# Designing a nanobody against an SCP2 domain

The target is an SCP2 sterol-binding domain-containing protein from unclassified Caldilineaceae, or possibly one domain of it. Its binding site combines helical residues with neighbouring loops and offers both hydrophobic and polar groups.

Target sequence: MKSTTVHPVVLRLQATFQRLQEETKAMQAFGASGLVVRVRLEGHDQEILVDGRLQEVFWDPRPGRADLELHLPADLLHRILMEEASFRKSFMNGDIRSQGNVFRAMPFADLLQAARSIYQDLDARAP

Starting nanobody: EVQLVESGGGLVQAGESLRLSCAASGSTSNIFMMGWYRQPPGKQREGVAAIFSNGRPIYAESVKGRFAISKANAKNTVYLQMNSLRPEDTAVYYCKVDKDGRDYWGQGTQVTVSS

The two are predicted to dock like this:
Amino acid sequence: MKSTTVHPVVLRLQATFQRLQEETKAMQAFGASGLVVRVRLEGHDQEILVDGRLQEVFWDPRPGRADLELHLPADLLHRILMEEASFRKSFMNGDIRSQGNVFRAMPFADLLQAARSIYQDLDARAP
Amino acid sequence: EVQLVESGGGLVQAGESLRLSCAASGSTSNIFMMGWYRQPPGKQREGVAAIFSNGRPIYAESVKGRFAISKANAKNTVYLQMNSLRPEDTAVYYCKVDKDGRDYWGQGTQVTVSS
Repeated sequence: MKSTTVHPVVLRLQATFQRLQEETKAMQAFGASGLVVRVRLEGHDQEILVDGRLQEVFWDPRPGRADLELHLPADLLHRILMEEASFRKSFMNGDIRSQGNVFRAMPFADLLQAARSIYQDLDARAP
Repeated sequence: EVQLVESGGGLVQAGESLRLSCAASGSTSNIFMMGWYRQPPGKQREGVAAIFSNGRPIYAESVKGRFAISKANAKNTVYLQMNSLRPEDTAVYYCKVDKDGRDYWGQGTQVTVSS
């Protein structure tokens, strides 16, 4: 069943990637890869597209090419950003479905390391 | 440190097969992935096939169904069986090992596929 309610973790993820655009060094390092990565969150309509060529992040669904497409639960991405799970191990184990240029996932893993402090500073829990 | 020894390259006709091997020695603990990349003439190096430490393989779309990667864990050796070779498979093939987040590369072996 598709969720009709925006999960608080999804909102926190979107806010994290919105703020990540302001991290000039991290976005420039990812931009050197030239990659466009699309992240689709299982059971949610929301997606995150990180365009390394433009050094921009988009979080509404949009057409266009992505060099790498990743499909994973929002809770898994939460745990990766909380350092409770490993992106590399999750990719190895097949917990992250991937399509496209699967040999170039590591620049995105590096970008996620920059996102960790942002994510951990945000509080998605309601008062 | 990891040392990589590649073998199995050569000149073949289109439609034929080759088997590449790459033996890793030295400090081989904590290998995350072993695999093959290739650099066609005048083009950038590209991923071909890799196998994770848990045995799960990945392939470039252009070689799926034609190439098969496998490993012999007791020998720290990875093999690439290349079937139905095409002229566009012509490249220098490099073995790569990802150990502790660091990449180690072989010296490369030439594969040439004539029409």

Every structure and binding outcome here comes from computation, not experiment. Numbering runs sequentially along each chain, without an antibody scheme. Each trial mutates the parent, the best binder so far, and is compared with it.

## CDR2 and the surface beneath it

Problem: Should I prioritize R to K at position 56 with Y to W at position 59?

Solution: No; predicted binding falls. The binder's R56 hydrogen-bonds to the backbone of target F91, whereas the shorter lysine only grazes F91 and M92. Position 59 stays peripheral. Binder A50 gains packing on target F103, but binder N54 loses its hydrogen bond to target N93. The lost bonds probably outweigh the gain.

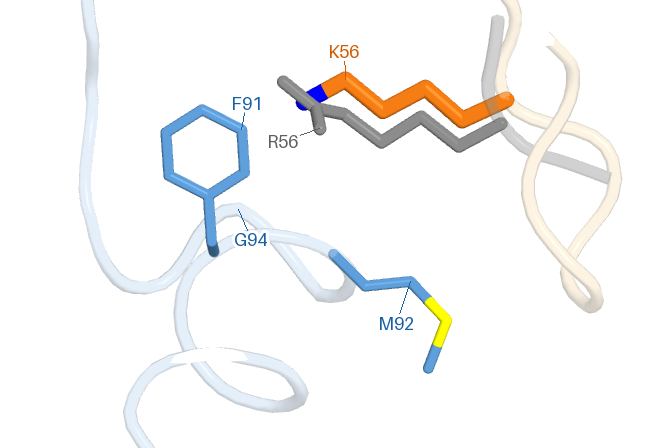
R to K at position 56 near target F91, M92 and G94, with the old side chain gray, the new one orange and target residues blue. Each close-up shows one of several predicted models, with close polar atoms joined by dashes; the text follows the consensus of the predictions, so the two can differ.

Problem: Do A to I at position 50 and N to Y at position 54 make a better or worse binder?

Solution: A far worse one, by prediction, with no reliable placement on the target. The parent's A50 skims target F103, while N54 packs on target M92 and bonds to N93. Both replacements are bulkier, and tyrosine may be unable to reproduce the small amide's bond.

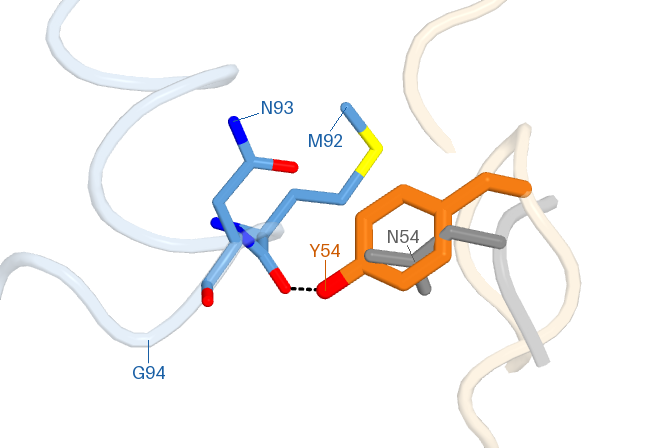
N to Y at position 54 beside target M92, N93 and G94.

Problem: Is F to A at position 52, with G to L at position 101, favourable for binding?

Solution: It is predicted to be strongly unfavourable, and no convincing complex forms. The parent's F52 lies against target F91 and M92, a hydrophobic surface that alanine can hardly cover. CDR3's G101 only brushes target R88, but leucine there may contribute too.

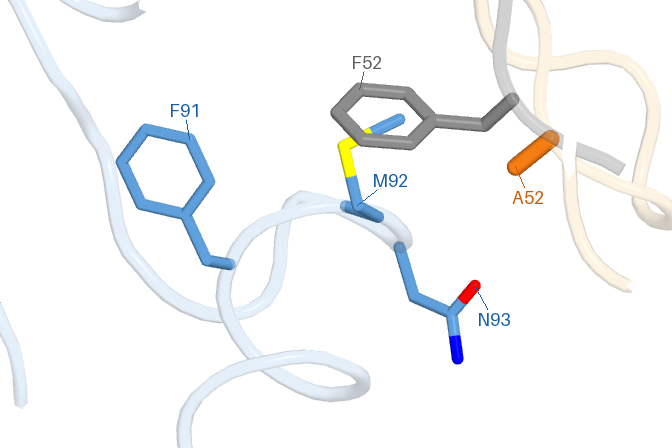
F to A at position 52 near target F91, M92 and N93.

Problem: Do F to L at position 52 and S to V at position 53 cost us anything?

Solution: Yes, much of the predicted binding, along with any dependable pose. Leucine is hydrophobic but lacks the flat ring that meets target F91 and M92. Valine adds branching where serine barely reaches M92.

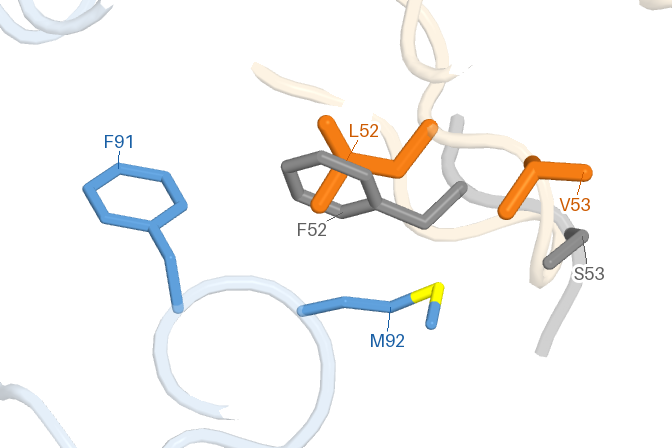
F to L at position 52 and S to V at position 53 by target F91 and M92.

## Around the target's R88 and M92

Problem: What verdict would you give A to G at position 50 with G to Y at position 101?

Solution: Favourable; predicted binding goes up. Y101 packs against target R88, which glycine scarcely reached, while position 50 still only skims target F103. The added packing plausibly helps, though neither mutation is tested alone. Both enter the parent.

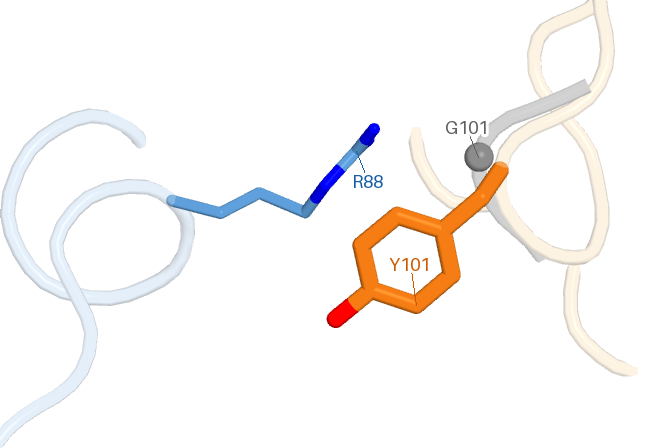
G to Y at position 101 beside target R88.

Problem: With F to Y at position 32 and N to F at position 54, is binding increased, decreased or unchanged?

Solution: Greatly decreased in the prediction, with no trustworthy pose. In the parent, CDR1's F32 packs on target R88 and M92. Tyrosine retains that ring, whereas phenylalanine at 54 cannot hydrogen-bond to target N93, making it the likelier culprit.

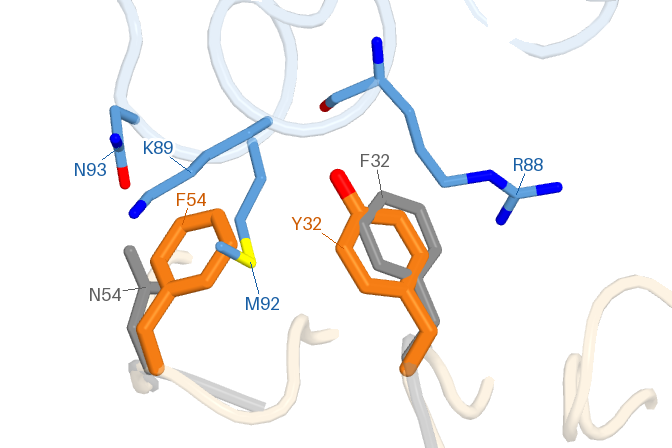
F to Y at position 32 and N to F at position 54, laid onto the parent's pose near target R88, M92 and N93.

Problem: Should I prioritize F to Y at position 52 with R to W at position 56?

Solution: No; expected binding drops sharply and the placement becomes uncertain. The parent's R56 now bonds to the backbones of target F91 and M92 and rests on G94, an arrangement rigid tryptophan is unlikely to copy. Tyrosine also brings a hydroxyl to F52's hydrophobic contact.

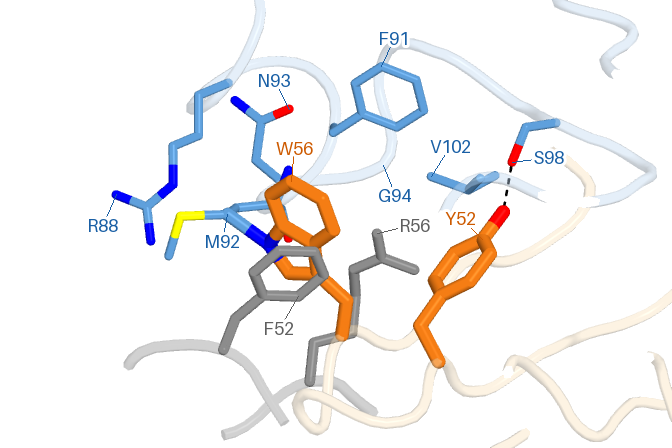
R to W at position 56 and F to Y at position 52 near target F91, M92 and G94.

Problem: Do F to Y at position 32 and Y to R at position 101 make a better or worse binder?

Solution: A better one, as modelled. Y32 keeps the packing on target R88 and M92 and adds a hydrogen bond to R88's backbone. R101 still packs on R88 but puts two positive charges close together, so the new bond is the more plausible benefit. Both mutations enter the parent. Y32's success in this pair also strengthens the suspicion that F54 caused the earlier loss.

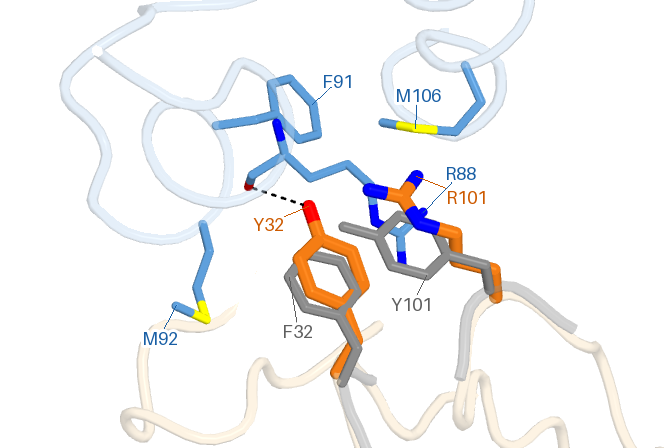
F to Y at position 32 and Y to R at position 101 near target R88 and M92.

Problem: Is Y to Q at position 32, with F to I at position 52, favourable for binding?

Solution: It is computed to be very unfavourable, leaving no credible pose. The pair removes both rings flanking target M92. Glutamine can hydrogen-bond, but probably cannot match Y32's combined packing and bonding at target R88.

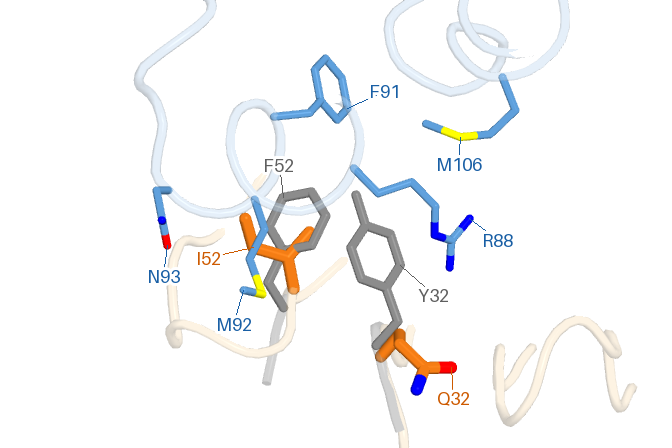
Y to Q at position 32 and F to I at position 52, laid onto the parent's pose near target R88, F91 and M92.

## CDR2 from the target's M92 to F103

Problem: Do G to W at position 50 and I to F at position 58 cost us anything?

Solution: Yes, predicted binding falls steeply, with no settled placement. The parent's I58 packs on target V102 and F103, and G50 lies just within reach of F103. Two new rings may overcrowd this patch.

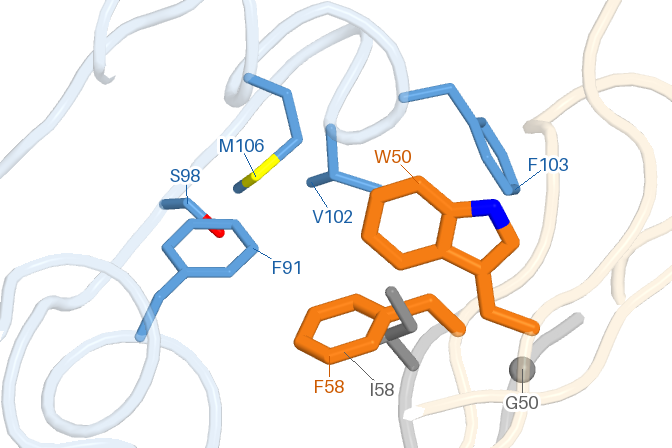
I to F at position 58 and G to W at position 50 by target V102 and F103.

Problem: What verdict would you give R to S at position 56 with Y to F at position 59?

Solution: Unfavourable; modelled binding goes down. Serine merely grazes target M92, giving up arginine's backbone bonds and its packing on target G94. Position 59 brushes target V102 and F103 either way, which points to the lost reach at 56.

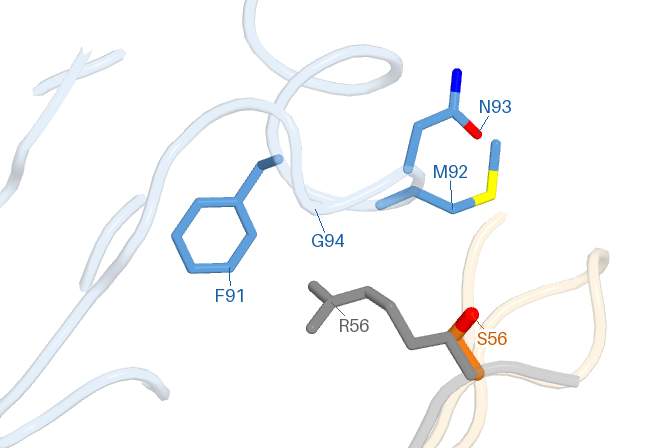
R to S at position 56 near target F91, M92 and G94.

Problem: With F to Y at position 52 and I to W at position 58, is binding increased, decreased or unchanged?

Solution: Sharply decreased, by prediction, without a reliable pose. A hydroxyl may be unwelcome against target F91 and M92, and tryptophan may overfill isoleucine's place on target V102 and F103.

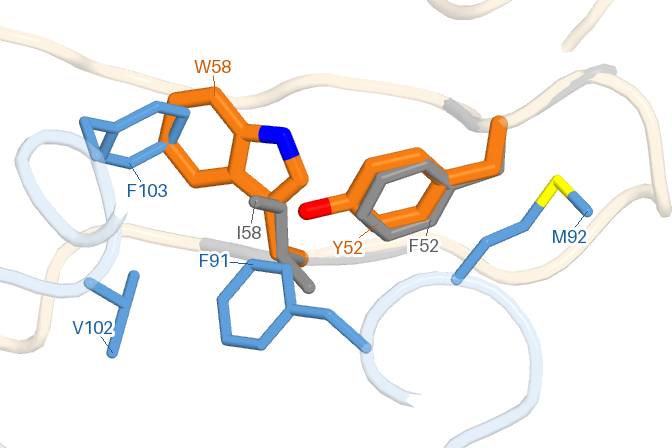
F to Y at position 52 and I to W at position 58, laid onto the parent's pose near target F91, M92, V102 and F103.

Problem: Should I prioritize G to W at position 50 with F to L at position 52?

Solution: No; predicted binding plunges and no convincing complex emerges. Bulk arrives beside target F103 while the ring on target F91 and M92 disappears. Both mutations have appeared in other losing pairs, so blame remains unassigned.

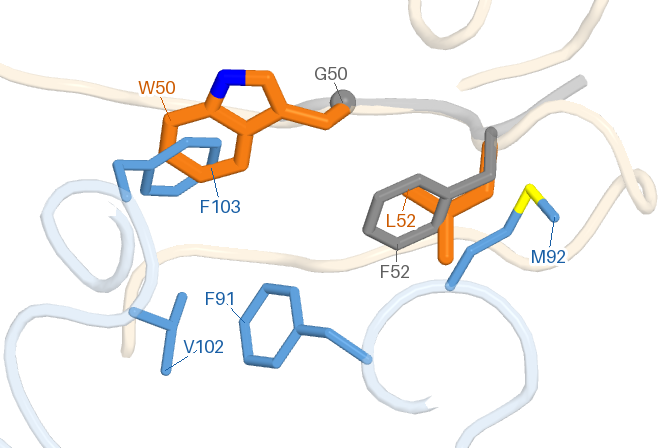
F to L at position 52 and G to W at position 50, laid onto the parent's pose near target F91, M92 and F103.

Problem: Do S to L at position 53 and N to R at position 54 make a better or worse binder?

Solution: A much worse one, as computed, with its placement unresolved. Arginine can donate hydrogen bonds, but may be too long to replace N54 at target N93. Leucine enlarges a residue that only skims target M92.

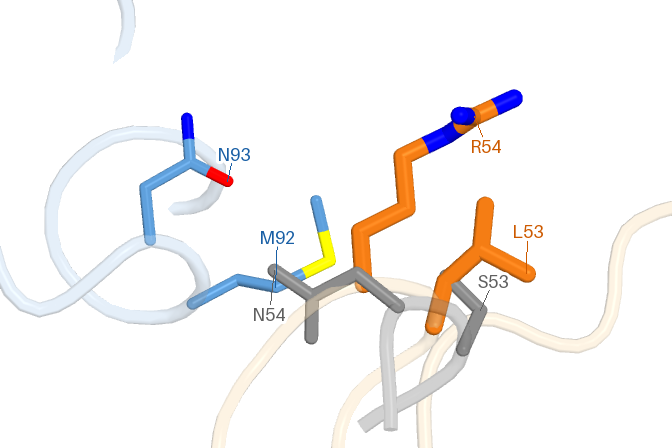
N to R at position 54 and S to L at position 53, laid onto the parent's pose beside target M92 and N93.

## CDR3's D98 and the CDR2 strand

Problem: Is G to R at position 50, with D to G at position 98, favourable for binding?

Solution: It is predicted to be highly unfavourable, with no dependable pose. Glycine removes the acid that forms a salt bridge with target R88, while arginine brings bulk and charge near hydrophobic target F103.

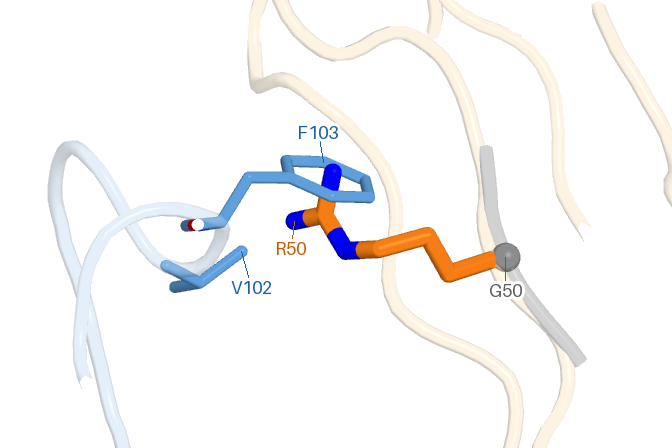
G to R at position 50, laid onto the parent's pose near target V102 and F103.

Problem: Do G to A at position 50 and D to E at position 98 cost us anything?

Solution: Yes, predicted binding is lower. Yet glutamate keeps the salt bridge to target R88, and alanine skims target F103 as glycine does. The contacts do not explain this loss.

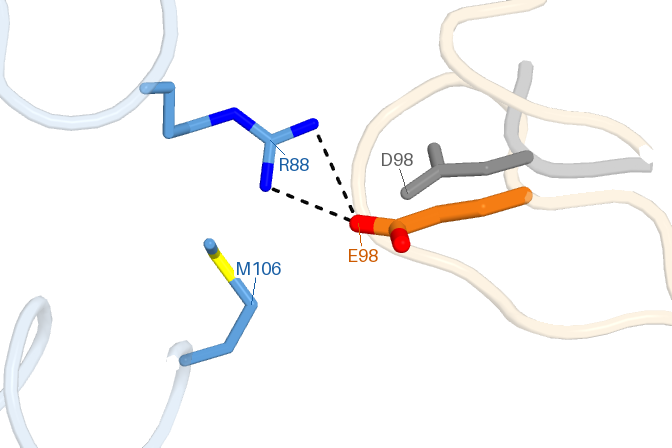
D to E at position 98 near target R88 and M106.

Problem: What verdict would you give F to N at position 52 with D to T at position 98?

Solution: Unfavourable; expected binding goes far down and the pose is unreliable. Polar asparagine replaces the ring on target F91 and M92, and neutral threonine cannot form a salt bridge with target R88. Either could account for the result.

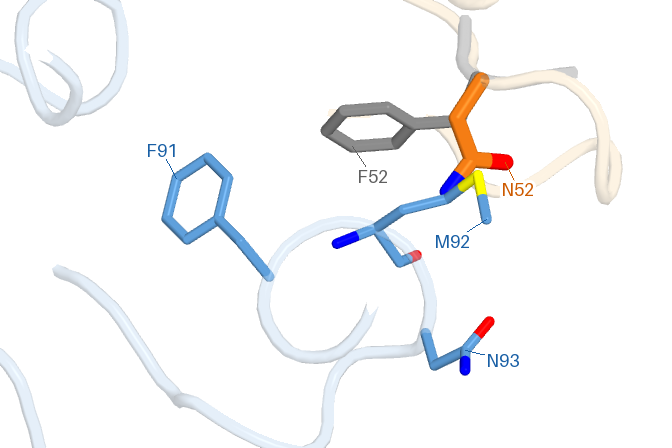
F to N at position 52, laid onto the parent's pose near target F91, M92 and N93.

## What the target wants

The best design carries F to Y at position 32, A to G at position 50 and G to R at position 101. Its predicted binding is far better than the starting nanobody's, with moderate confidence in the interface.

Its sequence: EVQLVESGGGLVQAGESLRLSCAASGSTSNIYMMGWYRQPPGKQREGVAGIFSNGRPIYAESVKGRFAISKANAKNTVYLQMNSLRPEDTAVYYCKVDKDRRDYWGQGTQVTVSS

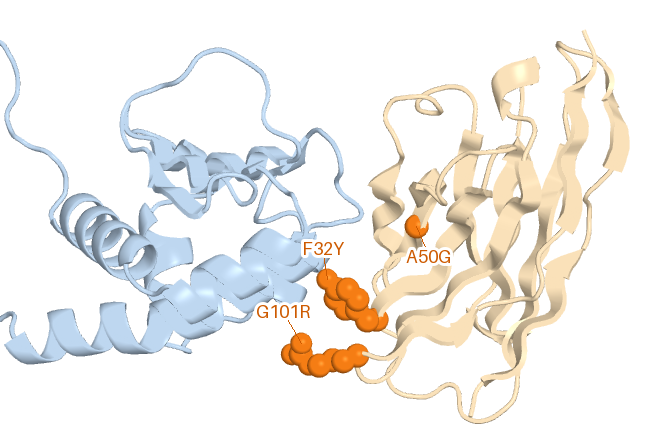
The whole final complex, with the target pale blue, the binder pale orange and side chains that differ from the start as orange spheres.

The predictions favor hydrophobic cover for two patches: binder F52 on target F91 and M92, and binder I58 with the unmutated framework Y37 around target F103. Beside these, they favor polar groups of suitable reach, with a short amide at binder 54 for target N93 and a long arginine at 56 for the backbone of target F91 and M92.

Around target R88, they favor a ring with a hydroxyl at binder 32, aspartate at 98, and a side chain at 101 large enough to pack, with even a like charge tolerated.

They discourage replacing F52, N54 or R56, enlarging positions 50, 53 or 58, and removing the acid at 98. Because every trial changes two residues, these single-position preferences remain inferences.